Engineer: The target is a type IV secretory pathway VirD4 components-like protein from Mycobacteroides abscessus: MTSETPDITAGITDLQSAFSVADTLLSNMTGHDRDDSSYWKAIATIPLAGLLYAVSPAGTGAGIAEARRIAGDREDTAGWLAAADTCNQPLLADALRKLIEYNPRQRASVQLIIQSALQ

The starting design is a 69-residue minibinder: MTEEEREEVKDMLRQFADVILILRKINSEPSNRLVPRLKKRLFAFLRRYFDDPEEIKRIIKTAIEEAAQ

Co-folded model of the target and the binder:
Amino acid sequence: MTSETPDITAGITDLQSAFSVADTLLSNMTGHDRDDSSYWKAIATIPLAGLLYAVSPAGTGAGIAEARRIAGDREDTAGWLAAADTCNQPLLADALRKLIEYNPRQRASVQLIIQSALQ
Amino acid sequence: MTEEEREEVKDMLRQFADVILILRKINSEPSNRLVPRLKKRLFAFLRRYFDDPEEIKRIIKTAIEEAAQ
């Protein structure tokens, strides 16, 4: 009996676990400039944690594939808003909404980092 | 400093303060490590426009205080 690679959101149960997974994904990124990207990585951690929480068993249960789908469509914010609206952790929901409220240049920078962290 | 640069600084300060307040409310091991990183990077960014480190510290402190209201 073999198991599939577990969904990385499967262990998310609270704020701390969501942040730990998000931090791990961002730390594993390659090819990014060390100094120029460190601010955007730090900013991206919160909305990434929120997205992961929203699709985790603590949220909808849709899993990492749904997070990748939402992050992959940078021109359409509807997926991000839906994640925020269904997120039952108010601080993470707030973070998801604030991402959408950033000016387009800042939002694009954060979304690119999140997309890259998710693959 | 141009008007465009002034707007960029305002947007950056607003974004920063909002994120700091959320990170402090989360108060987890990963989130606590991010607070000093954000402060350091914002300080470095503001050095492009301000020469006085004490003024920069005041600007950062004020942005956080205003967001908390």
């Amino acid at each position: 009996m073999t198991s599939e690679t577990p969904d990385i959101t499967a262990g998310i149960t609270d704020l701390q676990s969501a942040f730990s997974v998000a931090d791990t994904l961002l730390s594993n990124m390659t090819g990014h400039d060390r100094d120029d990207s460190s601010y955007w990585k730090a900013i991206a951690t919160i909305p990434l944690a929120g997205l992961l929480y929203a699709v985790s068993p603590a949220g909808t249960g849709a899993g990492i594939a749904e997070a990748r789908r939402i992050a992959g469509d940078r021109e359409d914010t509807a997926g991000w808003l839906a994640a925020a609206d269904t997120c039952n952790q108010p601080l993470l929901a707030d973070a998801l909404r604030k991402l959408i409220e950033y000016n387009p240049r800042q939002r694009a920078s954060v979304q690119l980092i999140i997309q890259s962290a998710l693959q | 400093m141009t008007e465009e640069e002034r707007e960029e600084v305002k947007d950056m300060l607003r974004q920063f303060a909002d994120v700091i307040l959320i990170l402090r409310k989360i108060n987890s091991e990963p989130s606590n490590r991010l607070v000093p990183r954000l402060k350091k990077r914002l300080f470095a960014f503001l050095r492009r426009y301000f020469d006085d480190p004490e003024e920069i510290k005041r600007i950062i402190k004020t942005a956080i205080e205003e967001a908390a209201q």

Where does it sit?

Analyst: Two binder helices cover a mostly helical site, where the target's Phe19, Tyr39, Ile43, Ile46 and Leu91 offer hydrophobic surface alongside polar Ser38, Lys98 and Asn103. Every structure and outcome here is a computed prediction about the interface, not a measurement.

Engineer: The first candidate has isoleucine in place of Gln15 and serine in place of Lys25, both in helix 1. The glutamine touches the target's Ile43 and Tyr102, the lysine its Leu91. How does it compare with the start?

Analyst: It is predicted to bind comparably, so the start remains the current lead. Both positions keep their partners and Ile15 adds target Gln106, while binder Val19 loses target Ile46. Gain and loss may cancel.

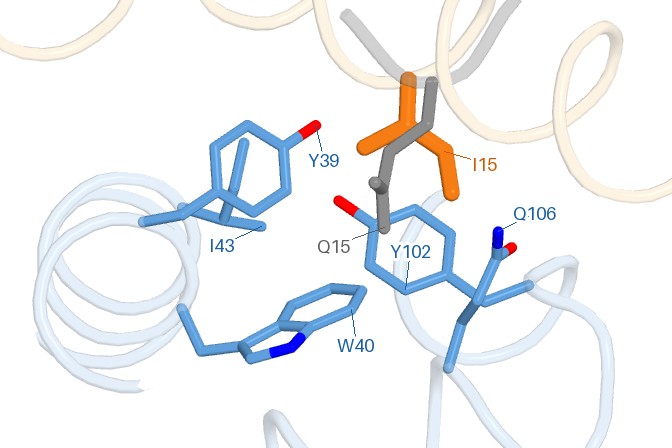
Isoleucine in place of Gln15, with the old side chain gray, the new one orange, and target residues including Ile43, Tyr102 and Gln106 blue. Dashes in these pictures mark polar contacts in a single prediction; the text goes by what most predictions agree on, which may be fewer bonds.

Engineer: In helix 2, take lysine in place of Arg33, which has no stable target partner, and phenylalanine in place of Leu34, which meets target Phe19 and Thr45. Is that bad news?

Analyst: Neither good nor bad, as modelled, and neither is kept. Lys33 stays unengaged, and Phe34 trades target Thr45 for Asp23. Helix 1 loses some packing, but retaining target Phe19 may explain the tolerance.

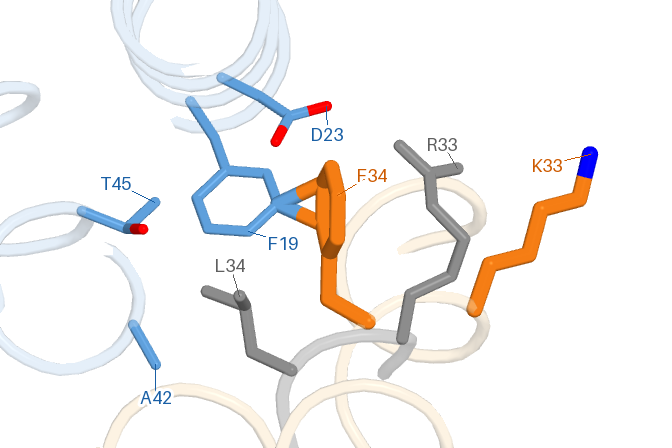
Phenylalanine in place of Leu34 and lysine in place of Arg33, with target Phe19, Asp23 and Thr45.

Engineer: Does phenylalanine in place of both Leu23 and Leu38 help or hurt? The former rests against target Phe19 and Ile46, the latter against target Ala42 and Ile43.

Analyst: It hurts predicted binding. The binder cannot be placed reliably, so the new contacts are unknown. One or both rings may be too bulky.

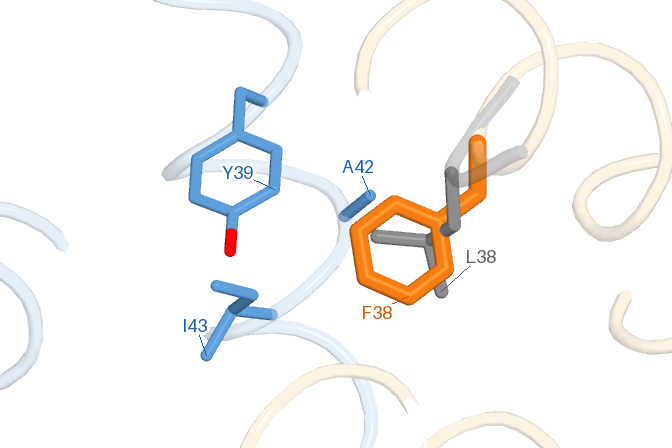
Phenylalanine in place of Leu38, with target Tyr39, Ala42 and Ile43.

Engineer: Summarise the effect of leucine in place of Arg14 and asparagine in place of Ser28. The arginine makes no lasting target contact, and the serine, in a loop, grazes target Gln16.

Analyst: Predicted binding is essentially unaltered, and the current lead stands. Leu14 finds no partner and Asn28 only brushes target Leu15, so both seem peripheral.

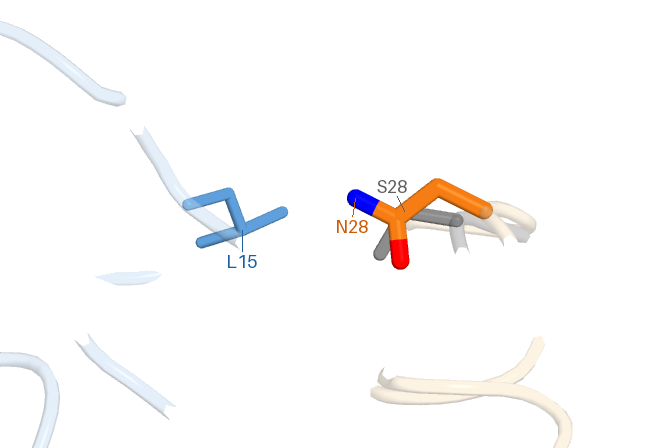
Asparagine in place of Ser28 near target Leu15, with the old binder overlaid on the new pose.

Engineer: Determine whether binding rises with isoleucine in place of Leu38 and glutamine in place of Phe45. The leucine touches target Ala42 and Ile43, while the phenylalanine, further along helix 2, has no consistent contact.

Analyst: Yes, predicted binding rises sharply, and this becomes the current lead. Ile38 keeps the same partners and Gln45 reaches target Tyr39, though binder Ser31 leaves target Phe19. The new contact or a better-fitting branched side chain could be responsible, but neither mutation is isolated.

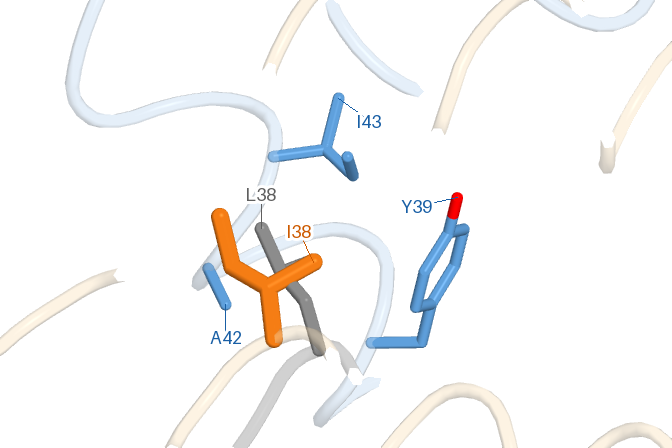
Isoleucine in place of Leu38, with target Tyr39, Ala42 and Ile43.

Engineer: How does methionine in place of both Ile22 and Ile38 compare with the current lead? The former touches target Ile46 and Ala95, the latter target Ala42 and Ile43.

Analyst: It is expected to bind comparably and is not kept. Met22 adds target Leu91, Asp94 and Lys98, and Met38 holds the same partners. Flexible hydrophobic chains apparently fit, but more contacts need not mean improvement.

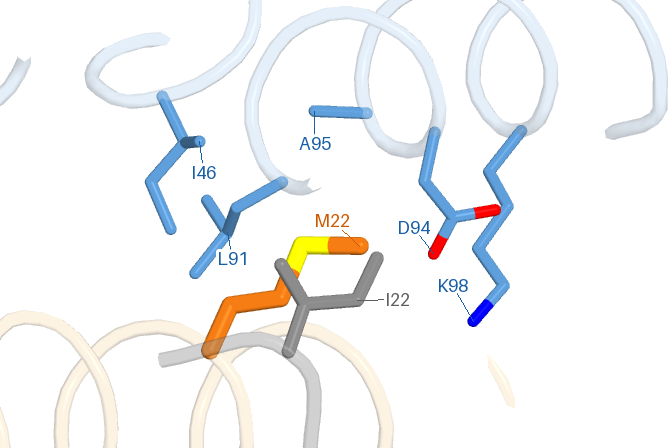
Methionine in place of Ile22, with target Ile46, Leu91, Asp94, Ala95 and Lys98.

Engineer: Is valine in place of Leu23, with methionine in place of Arg41, bad news? The leucine meets target Phe19 and Ile46. The arginine lies against target Ser38 and Tyr39, hydrogen-bonding to that serine's backbone.

Analyst: Yes, it is bad news for predicted binding. The shorter Val23 misses target Phe19, and Met41 keeps the packing without the hydrogen bond. Either loss could account for it.

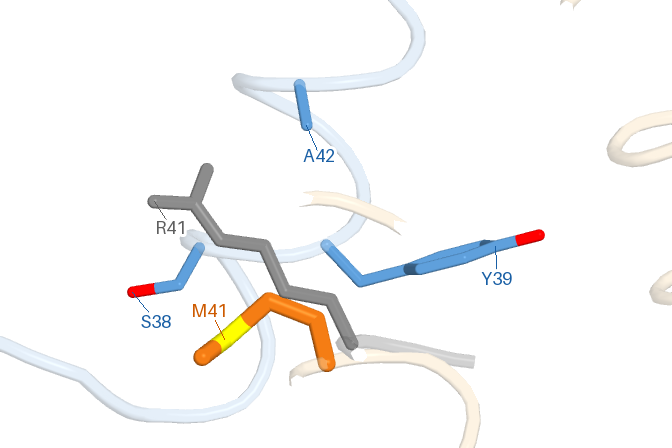
Methionine in place of Arg41, with target Ser38, Tyr39 and Ala42.

Engineer: Take isoleucine in place of Val19, which touches target Ile43 and Ile46, and methionine in place of Gln45, which touches target Tyr39. Does that help or hurt?

Analyst: It helps in the prediction, and both join the current lead. Ile19 keeps its partners and extends to target Tyr102, while Met45 stays on Tyr39. Either may supply more nonpolar surface against these hydrophobic neighbours.

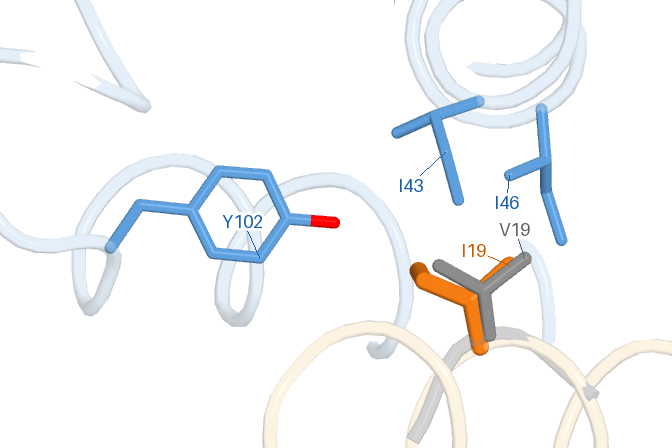
Isoleucine in place of Val19, with target Ile43, Ile46 and Tyr102.

Engineer: Sum up the effect of threonine in place of Ile26, which sits late in helix 1 among target Leu15, Phe19 and Leu91.

Analyst: Greatly reduced binding is predicted, and no dependable pose emerges. A smaller side chain bearing a hydroxyl probably suits this oily patch poorly.

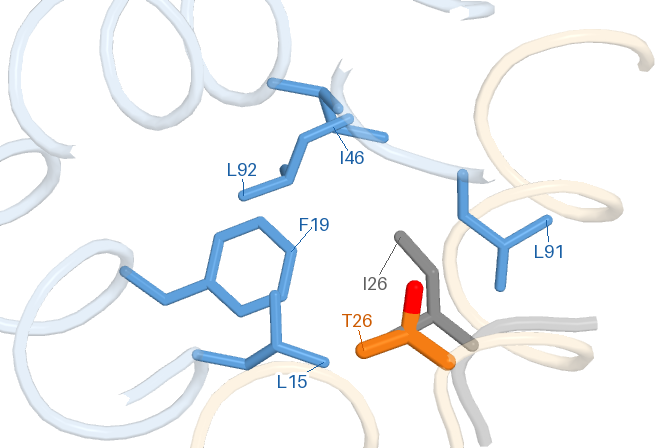
Threonine in place of Ile26, with target Leu15, Phe19 and Leu91.

Engineer: Does binding rise with lysine in place of Glu29 and alanine in place of Pro30, where helix 2 begins? The glutamate skims target Gln16, and the proline rests on target Gln16 and Phe19.

Analyst: No, computed binding falls steeply. Both new residues make backbone hydrogen bonds with target Gln16, and Ala30 retains Phe19, while binder Ile19 loses target Tyr102. These contacts hardly explain the drop; charge reversal or losing proline's rigidity might.

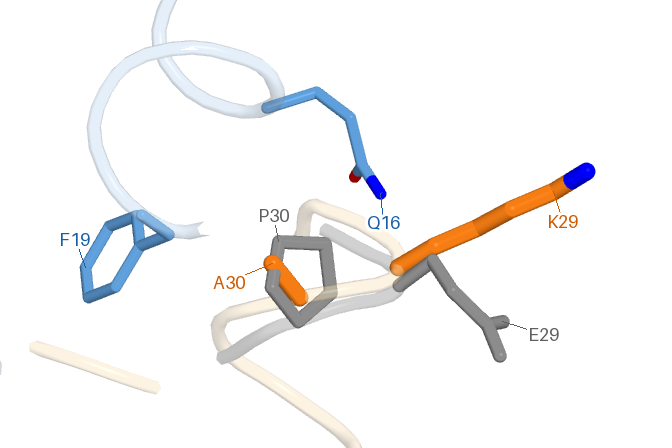
Alanine in place of Pro30 and lysine in place of Glu29, with target Gln16 and Phe19.

Engineer: Consider tyrosine in place of Asp18, which forms a salt bridge with target Lys98, and phenylalanine in place of Pro30, which touches target Gln16 and Phe19. How does this candidate compare?

Analyst: It is predicted to bind far worse than the current lead, with no trustworthy placement. Neutral tyrosine cannot preserve the salt bridge, and phenylalanine may disturb the start of helix 2, but their effects cannot be separated.

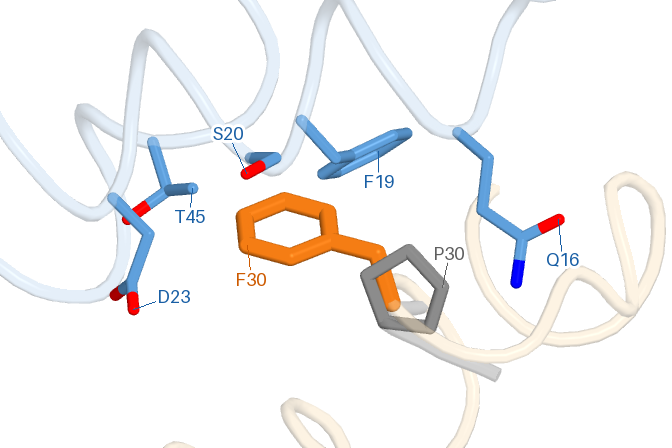
Phenylalanine in place of Pro30, overlaid on the earlier design's pose, with target Gln16, Phe19 and Asp23.

Engineer: Is glycine in place of Gln15, which now leans on target Tyr102, bad news?

Analyst: No, the prediction is good news, and this becomes the current lead. Gly15 makes a backbone hydrogen bond with target Tyr102, and binder Glu8 settles against target Gln106, although binder Ile19 loses Tyr102. Glycine usually destabilises helices, but removing the side chain may allow a closer approach here.

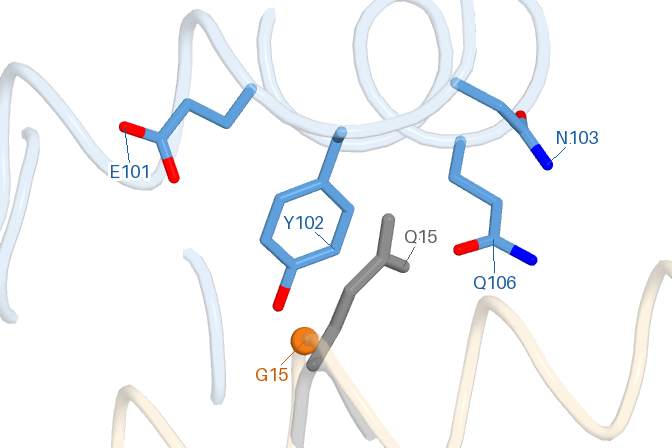
Glycine in place of Gln15, with target Glu101, Tyr102, Asn103 and Gln106.

Engineer: Does tyrosine in place of Lys25, which lies against target Leu91, help or hurt?

Analyst: It hurts badly in the model. Tyr25 adds target Leu15, but binder Glu8 and Asp11 lose their hydrogen bonds to target Asn103, and Glu8 also its bond to Gln106. Since serine is tolerated here in an earlier pair, the ring's bulk may be shifting helix 1.

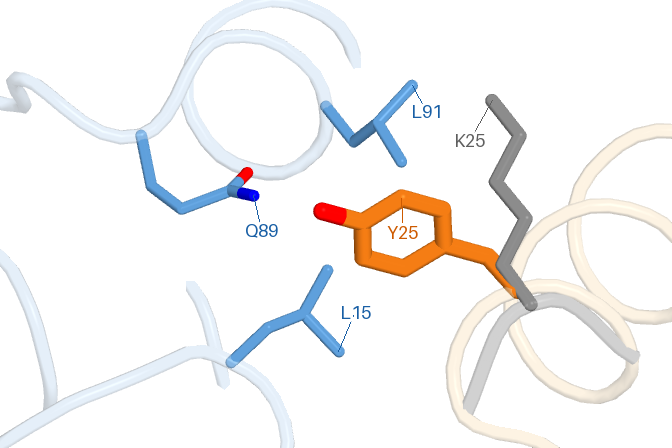
Tyrosine in place of Lys25 near target Leu15, Gln89 and Leu91, with the old binder overlaid on the new pose.

Engineer: Summarise the consequence of tyrosine in place of Asp11, the helix 1 residue that hydrogen-bonds to target Asn103.

Analyst: Much weaker binding is expected, and the binder's position becomes uncertain. A large ring probably cannot reproduce the short carboxylate's bond.

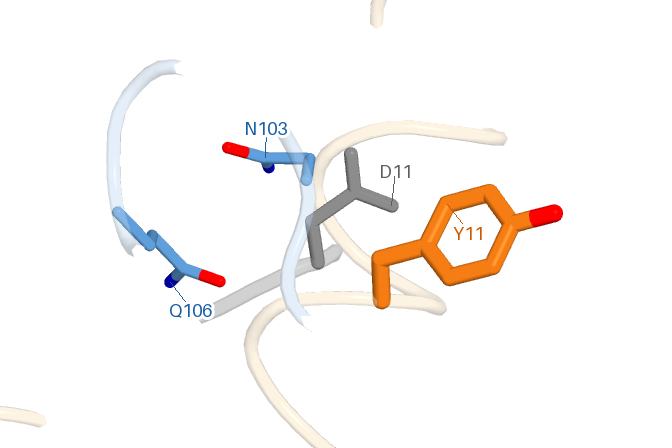
Tyrosine in place of Asp11, with target Asn103 and Gln106.

Engineer: Determine whether binding rises with serine in place of Thr2, a loop residue without a regular partner, and leucine in place of Met12, which touches target Tyr39 and Trp40.

Analyst: No, predicted binding falls a long way. Ser2 stays free, Leu12 only grazes target Tyr39 and Gln106, and binder Glu8 loses its hydrogen bonds to the target. Methionine's reach may matter, though the pair does not isolate it.

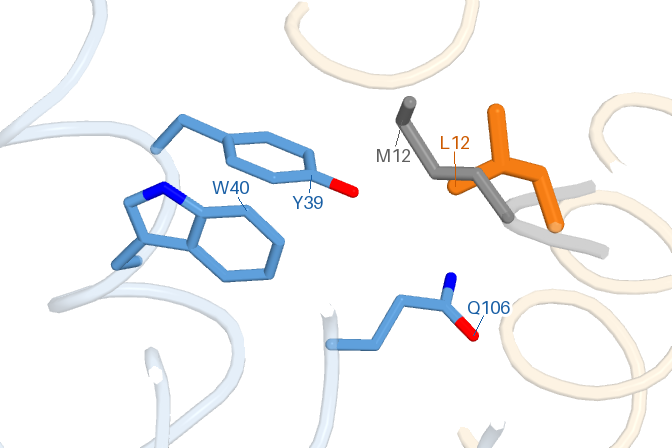
Leucine in place of Met12, with target Tyr39, Trp40 and Gln106.

Engineer: How does glutamate in place of Ile22, with alanine in place of Leu34, compare with the current lead? The isoleucine contacts target Leu91, Asp94 and Ala95, the leucine target Ala42 and Thr45.

Analyst: Modelled binding is comparable, and neither is kept. Glu22 meets target Leu15 and Leu91, and Ala34 meets target Phe19. The binder sits differently, which may compensate, so these residues need not suit the previous pose.

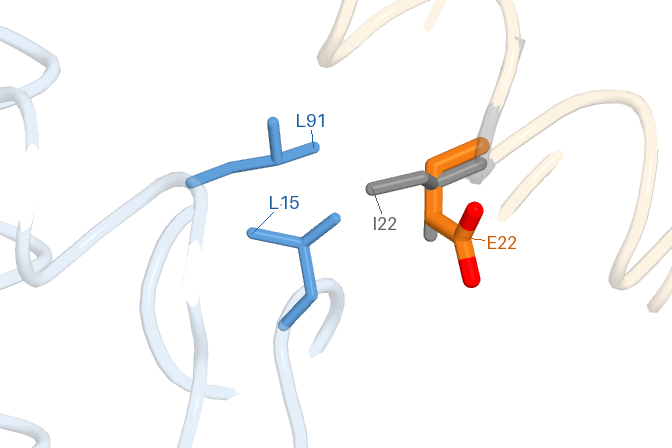
Glutamate in place of Ile22 near target Leu15 and Leu91, with the old binder overlaid on the new pose.

Engineer: Is asparagine in place of Asp11, with isoleucine in place of Leu34, bad news? The aspartate bonds to target Asn103, and the leucine touches target Ala42 and Thr45.

Analyst: Yes, very bad news for predicted binding, with no reliable pose. Position 34 tolerates other mutations while position 11 also suffers with tyrosine, which hints at the lost carboxylate without excluding isoleucine's branching.

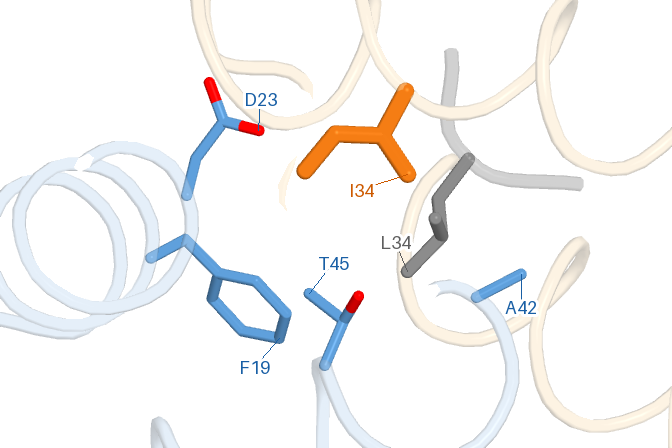
Isoleucine in place of Leu34, with target Phe19, Asp23, Ala42 and Thr45.

Engineer: Which design is best overall?

Analyst: The one carrying glycine in place of Gln15, isoleucine in place of both Val19 and Leu38, and methionine in place of Phe45. It is predicted to bind far better than the start, with a confidently modelled interface.

Its sequence is: MTEEEREEVKDMLRGFADIILILRKINSEPSNRLVPRIKKRLFAMLRRYFDDPEEIKRIIKTAIEEAAQ

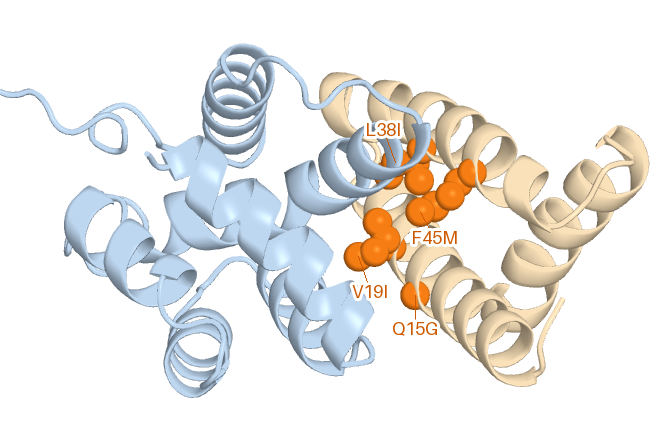
The whole final complex, with the target pale blue, the binder pale orange and side chains that differ from the start as orange spheres.

Engineer: What does this target want from a binder?

Analyst: The predictions favor an aliphatic core, with binder Ile19, Leu23, Ile26 and Ile38 covering target Phe19, Ile43, Ile46 and Leu91. They also favor methionines at binder positions 12 and 45 against target Tyr39, and glycine at 15 beside target Tyr102. Polar anchors surround these: binder Glu8 and Asp11 to target Asn103, binder Asp18 to target Lys98, and binder Arg41 to target Ser38. Binder positions 22 and 34 appear more forgiving.

They disfavor threonine at binder position 26 and tyrosine at 11 or 25. Less certainly, because the mutations come in pairs, they argue against phenylalanine at 23 or 38, shortening Leu23, replacing Met12 or Pro30, and removing the charged anchors.